# Side-chain replacements in a minibinder against a bacterial DUF4398 domain-containing protein

The target, a bacterial DUF4398 domain-containing protein, has the sequence: MKKLTVLVSVAGALAACGPVKSTANILDAEVQIQAARTAGADKLAPFEWTAANLYLDKAREEVGYSDYQAGVDFAVKASRFANEAREKAMSVSGSSDTGERTPNP

The starting design, an 89-residue minibinder, has the sequence: MDKEEFLRIMRFHLEAIEYFPDDYEEIARIIFEAIIKSEPEKEEKYRKLFEKALEILEKGYEEYLEEGEYDEEELMEEFEEVWEEVFGE

Computed backbone of the complex, before any changes:
Amino acid sequence: MKKLTVLVSVAGALAACGPVKSTANILDAEVQIQAARTAGADKLAPFEWTAANLYLDKAREEVGYSDYQAGVDFAVKASRFANEAREKAMSVSGSSDTGERTPNP
Amino acid sequence: MDKEEFLRIMRFHLEAIEYFPDDYEEIARIIFEAIIKSEPEKEEKYRKLFEKALEILEKGYEEYLEEGEYDEEELMEEFEEVWEEVFGE
């Protein structure tokens, strides 16, 4: 099989994709932070909310220094805390009697 | 905030020493003020707790600067001790 050749071509693209990966993870963190804010996490889950924003800011800073691996790592942490913030906020503000076709948290 | 949640938050702040060495103290102060704001009835006890927690974080930072790492288990035990001192378990 030519899997090694394909991997080399993909690896070449991946070596050039550090900024793309870090950008994608930062965008995901931003989306999850906005979802957490919509759930009220800035009031209802202040630790998780603050940690998420701090890791997002750190991710952006590391990307600014072209440390794209650190940018990915921090953005992933930001997303994790944002999700925890959202879940805690939804749990505290009450179970959804008003659920529609919403997924389970 | 109960003891388990406090310890989880402190573990985050120990990690912040490694990941945000120039900013770990400011990060801690921001989060601590947010917690106090969310539970203002406990402000006096929280300020005592967090003042001691900052001293422990500074200890961890100094170990990190000198040795490239800190003793997480030891520092977490210190955080638990200050919680018990302030809240009486």

The site is a helical surface of the target, where nonpolar and aromatic residues, including F47, A51, L54, Y55, F74 and F81, lie among charged ones such as E48, K58, K77 and K88. The binder meets it with its first two helices and the loop between them. Every structure and binding outcome described here is a computed prediction, and none has been measured. Each mutant is made from the best design so far, called the working design, and is compared with it.

## 1. I to K at position 30

In the binder's second helix, I30 only grazes target T50. The mutant is predicted to bind better and becomes the working design. K30 has no stable contact with the target, although binder Y19 now also rests against target Y55. Lysine may suit this peripheral position better than a hydrophobic residue, but no direct contact explains the gain.

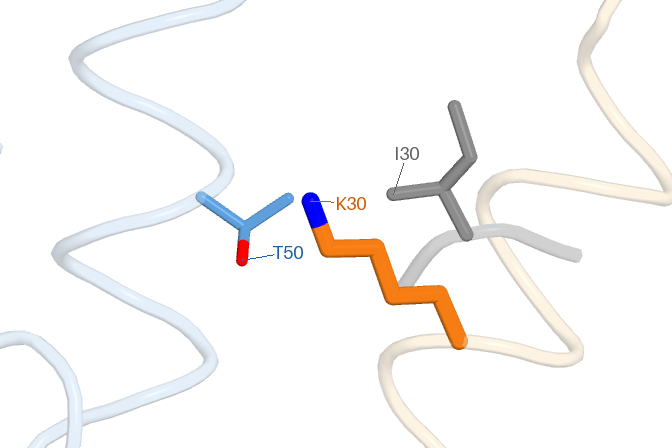
I to K at position 30 beside target T50, with the old side chain gray, the new one orange and target residues blue. Throughout, dashed lines are the polar contacts of just the one model drawn; only those that persist from model to model count as bonds in the text.

## 2. R to L at position 8

Binder R8, in the first helix, lies against target F47 and forms salt bridges with target E48 and E84. Leucine brings a large predicted loss, so R8 stays. The mutant cannot be placed reliably on the target. Leucine offers nonpolar surface but cannot pair with carboxylates, which suggests that the charge matters.

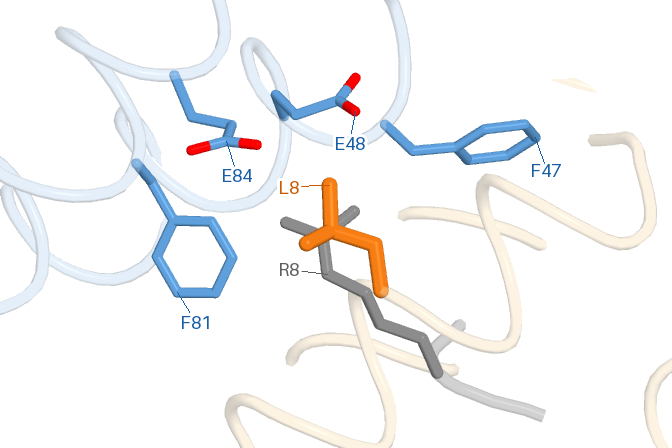
R to L at position 8, with target F47, E48, F81 and E84.

## 3. I to L at position 31

From the second helix, binder I31 presses against target F47 and T50. Predicted binding is weaker with leucine, and the replacement is dropped. L31 still meets F47 but loses T50. Since the two side chains are isomers, the likely cause is shape: isoleucine branches nearer the backbone and apparently fills this space better.

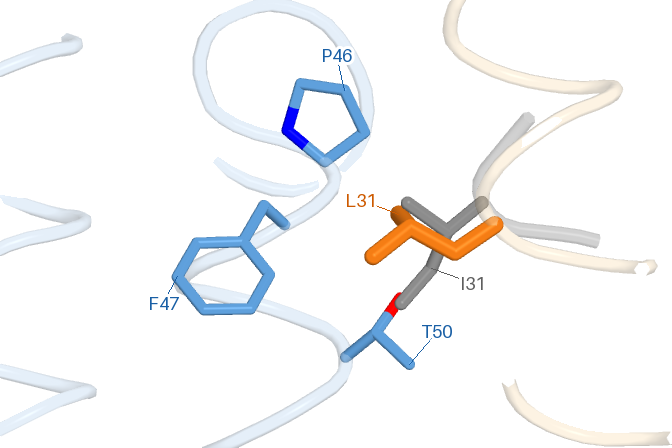
I to L at position 31, with target P46, F47 and T50.

## 4. F to S at position 12

The ring of binder F12, in the first helix, sits among target F47, A51 and Y55. The mutant is predicted to bind far worse and is set aside. No dependable bound arrangement emerges, probably because a small polar serine leaves this hydrophobic patch uncovered.

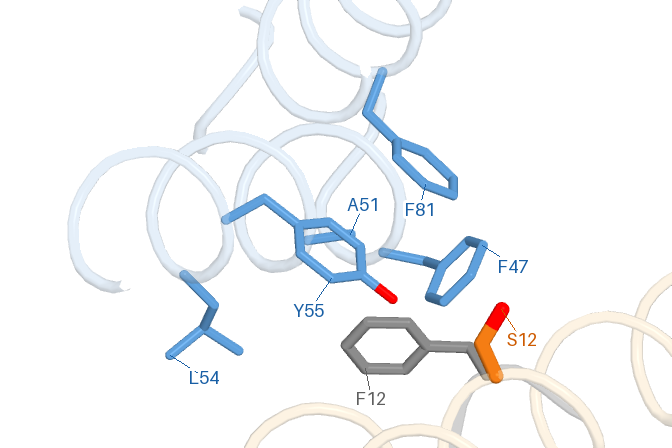
F to S at position 12, overlaid on the earlier pose, with target F47, A51, L54, Y55 and F81.

## 5. Y to F at position 19

Binder Y19, in the first helix, contacts target Y55 and F74 and shares a backbone hydrogen bond with target K58. Predicted binding is essentially unchanged, and the working design keeps tyrosine. F19 preserves all these interactions, so the tyrosine hydroxyl seems to contribute little.

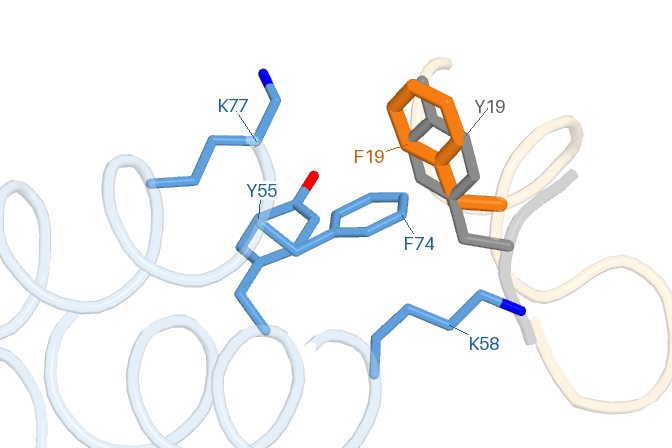
Y to F at position 19, with target Y55, K58, F74 and K77.

## 6. I to S at position 9

Binder I9 leans on target F47 from the first helix. The mutant is predicted to bind about equally well and is not adopted. S9 still touches F47, suggesting that the full hydrophobic bulk of isoleucine is unnecessary here.

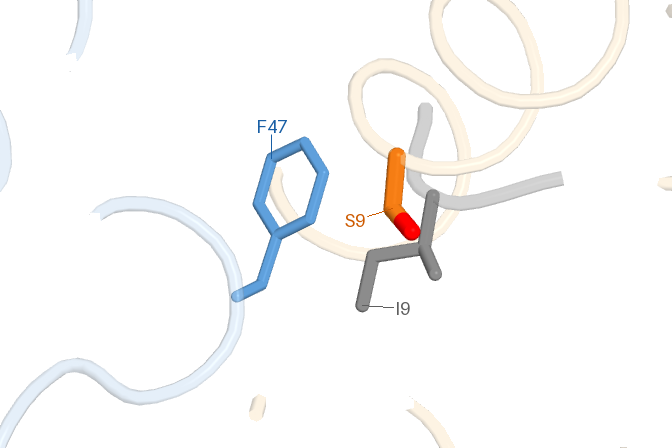
I to S at position 9, with target F47.

## 7. I to T at position 9

The same binder I9, in contact with target F47, now becomes threonine. The result is a large predicted loss, and I9 is retained. The mutant has no trustworthy placement on the target. The contacts do not explain this: isoleucine shares threonine's branching and serine its hydroxyl, yet both are tolerated.

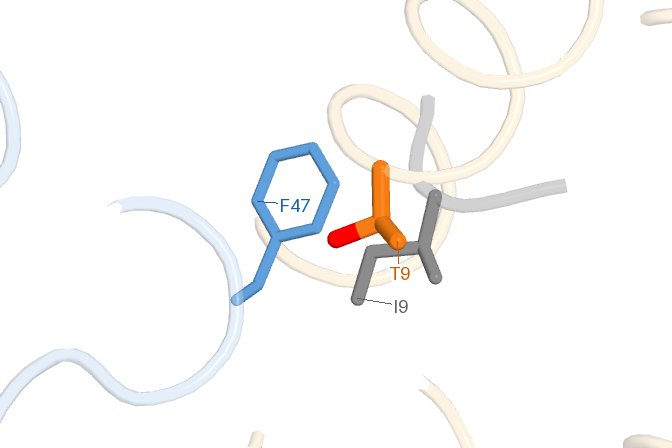
I to T at position 9, with target F47.

## 8. E to Q at position 89

E89, the binder's C-terminal residue, lies in a loop and makes no lasting target contact. Predicted binding stays about the same, and the working design is unchanged. Q89 does not engage the target either, so the charge here probably matters little.

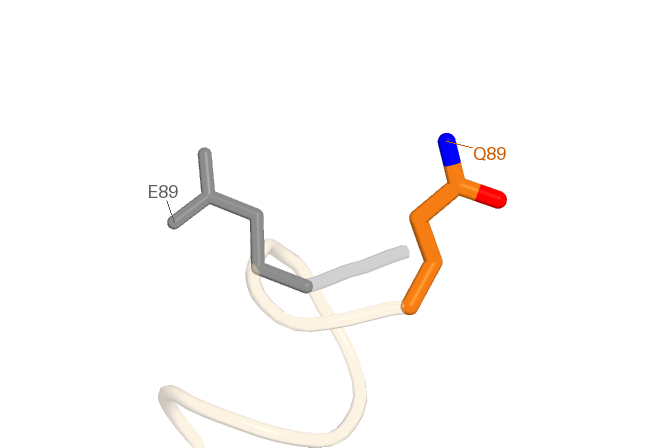
E to Q at position 89, with no target residue near enough to be drawn.

## 9. R to F at position 8

This replacement puts an aromatic ring where binder R8 touches target F47 and pairs with target E48 and E84. Predicted binding is far weaker, and arginine remains. The model finds no convincing complex. As with leucine, a nonpolar side chain seems unable to make up for the salt bridges, even one that could in principle stack with F47.

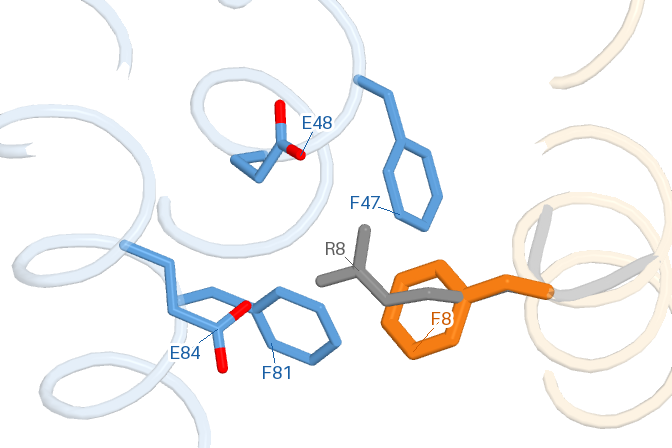
R to F at position 8, overlaid on the earlier pose, with target F47, E48, F81 and E84.

## 10. E to V at position 5

Binder E5, in the first helix, sits close to target E48, which is also negative. The mutant is predicted to bind much worse and is discarded. Its position on the target is uncertain, although a possible repulsion is gone. The salt bridge between E5 and target K88 seen in the starting design may matter, or valine's low helix propensity may unsettle the helix.

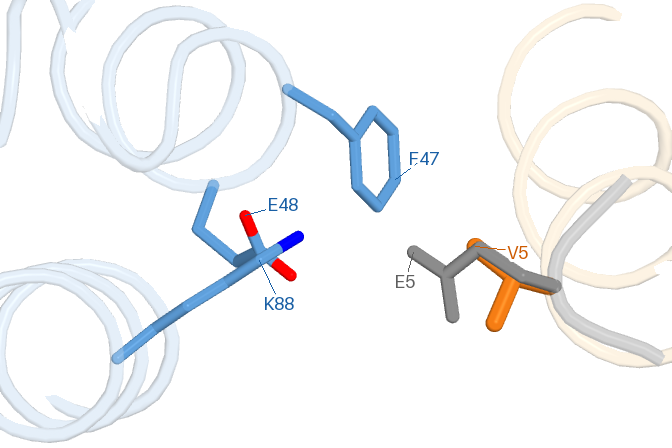
E to V at position 5, overlaid on the earlier pose, with target F47, E48 and K88.

## 11. Y to Q at position 19

Glutamine takes the place of binder Y19, which lies against target Y55 and F74 and has a backbone hydrogen bond with target K58. The predicted gain is large, and this mutant becomes the working design.

Q19 forms hydrogen bonds with target Y55 and K77. Elsewhere, binder F20 reaches target F74, binder D23 forms a salt bridge with target K58, and binder S38 meets target P46, while binder R8 loses its bridge to target E84. A slim, flexible amide can both donate and accept hydrogen bonds, and it may let the interface settle in a way that neither aromatic ring allows.

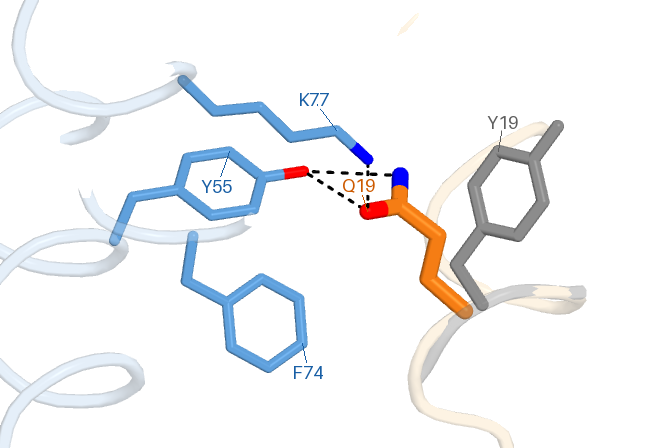
Y to Q at position 19, with the old binder overlaid on the new pose beside target Y55, F74 and K77.

## 12. I to Y at position 31

Binder I31 still rests on target F47 and T50. With tyrosine, predicted binding is much weaker, so isoleucine is kept. No reliable binding mode is found. The ring is probably too large for a space that distinguishes even isoleucine from leucine.

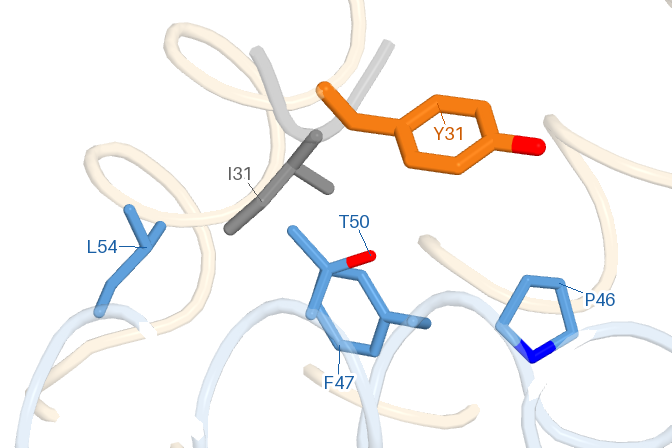
I to Y at position 31, with target P46, F47, T50 and L54.

## 13. F to Y at position 12

This replacement adds a hydroxyl to binder F12, which now contacts target F47, A51, Y55 and F81. The mutant is predicted to bind worse and is not carried forward.

Y12 keeps F47 and F81 and forms a hydrogen bond with target E84, but leaves A51 and Y55 as the binder shifts. Binder E15 gains a salt bridge with target K77, and binder F20 trades target K58 for D73 and K77. Binder R8 loses target F47, and binder Q19 loses its hydrogen bond with target Y55. Accommodating the hydroxyl apparently costs more than the new contacts return.

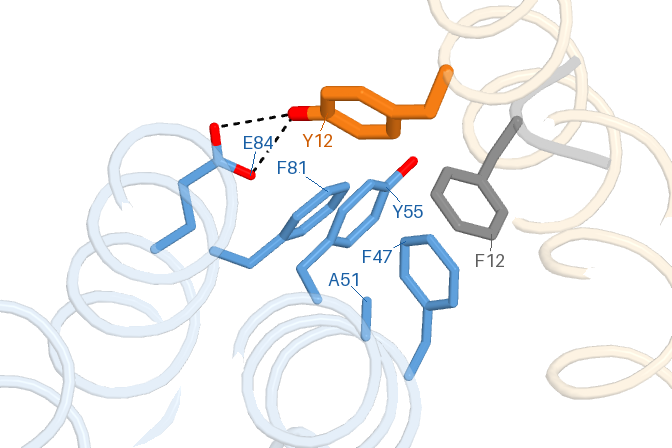
F to Y at position 12, with target F47, A51, Y55, F81 and E84.

## 14. A to M at position 16

Binder A16, in the first helix, has no persistent target contact. Methionine gives a predicted gain and enters the working design. M16 lightly brushes target L54 and Y55, and binder Q19 now nestles against Y55 as well. The long, flexible side chain plausibly fills nonpolar space that alanine cannot reach.

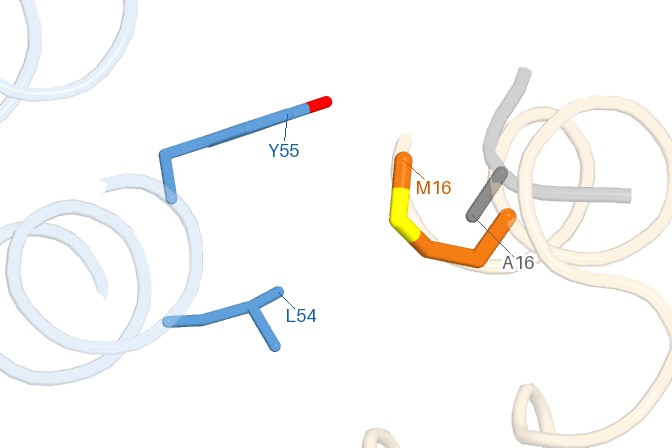
A to M at position 16, with target L54 and Y55.

## 15. S to D at position 38

In the second helix, binder S38 lies against target P46. Aspartate causes a large predicted loss, and serine stays. D38 keeps the contact with P46, and binder K30 now meets target T50, so the contacts do not account for the result. One possibility is the cost of stripping water from a carboxylate beside the nonpolar proline ring.

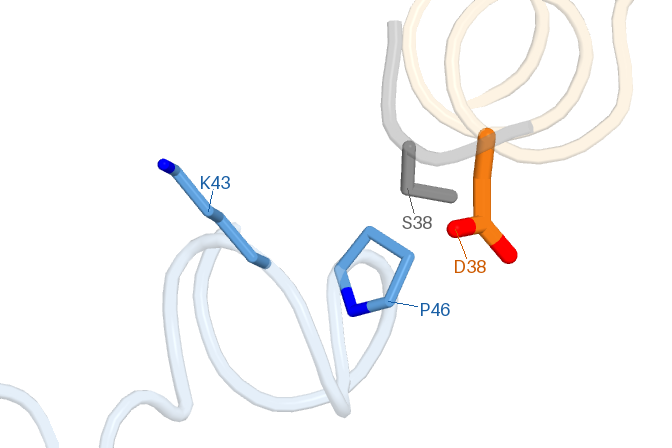
S to D at position 38, with target K43 and P46.

## 16. I to K at position 35

Binder I35, in the second helix, also touches target P46. The mutant is predicted to bind worse and is not kept. K35 loses that contact and lies near the positive charge of target K88. Lost packing and repulsion probably outweigh the hydrogen bond that binder Q19 gains with target K77.

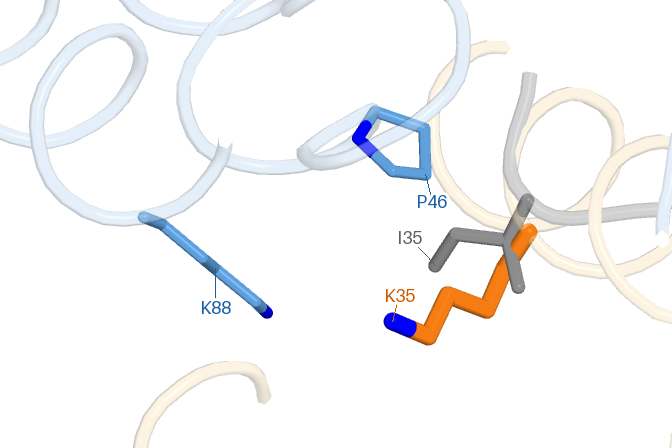
I to K at position 35, with target P46 and K88.

## The resulting design and the target's preferences

The best design carries I to K at position 30, Y to Q at position 19 and A to M at position 16. It is predicted to bind far better than the starting design, and its interface is modelled with confidence.

Its sequence is: MDKEEFLRIMRFHLEMIEQFPDDYEEIARKIFEAIIKSEPEKEEKYRKLFEKALEILEKGYEEYLEEGEYDEEELMEEFEEVWEEVFGE

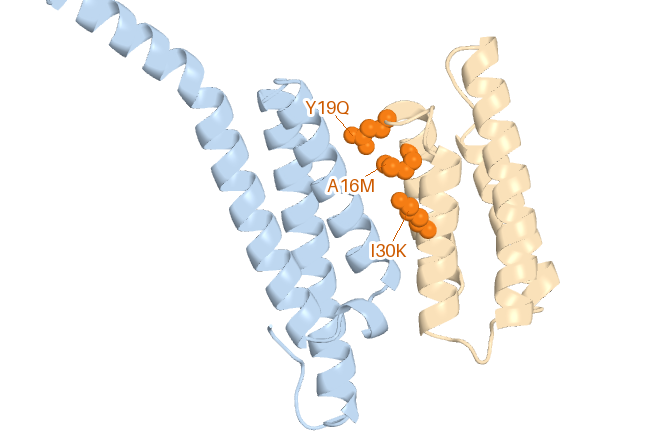
The whole final complex, with the target pale blue, the binder pale orange and side chains that differ from the start as orange spheres.

The predictions favor a closely fitted hydrophobic center. On the binder, this means phenylalanine at position 12 against target F47, A51, Y55 and F81, and isoleucine at position 31 against target F47 and T50. Binder F20, I27 and, more lightly, M16 extend the nonpolar surface, while the uncharged I35 and S38 cover target P46.

Around that center, they favor matched polar groups: binder R8 with target E48, binder E5 with target K88, and the amide of binder Q19 with target Y55. Binder D23 adds a salt bridge with target K58. Binder position 30 accepts lysine, and position 89 tolerates losing its charge.

The replacements to avoid in the binder, by these predictions, are nonpolar residues at position 8, valine at 5, serine or tyrosine at 12, a reshaped or larger side chain at 31, lysine at 35 and aspartate at 38. Position 9 tolerates serine but not threonine, so chemical similarity alone is an unsafe guide there.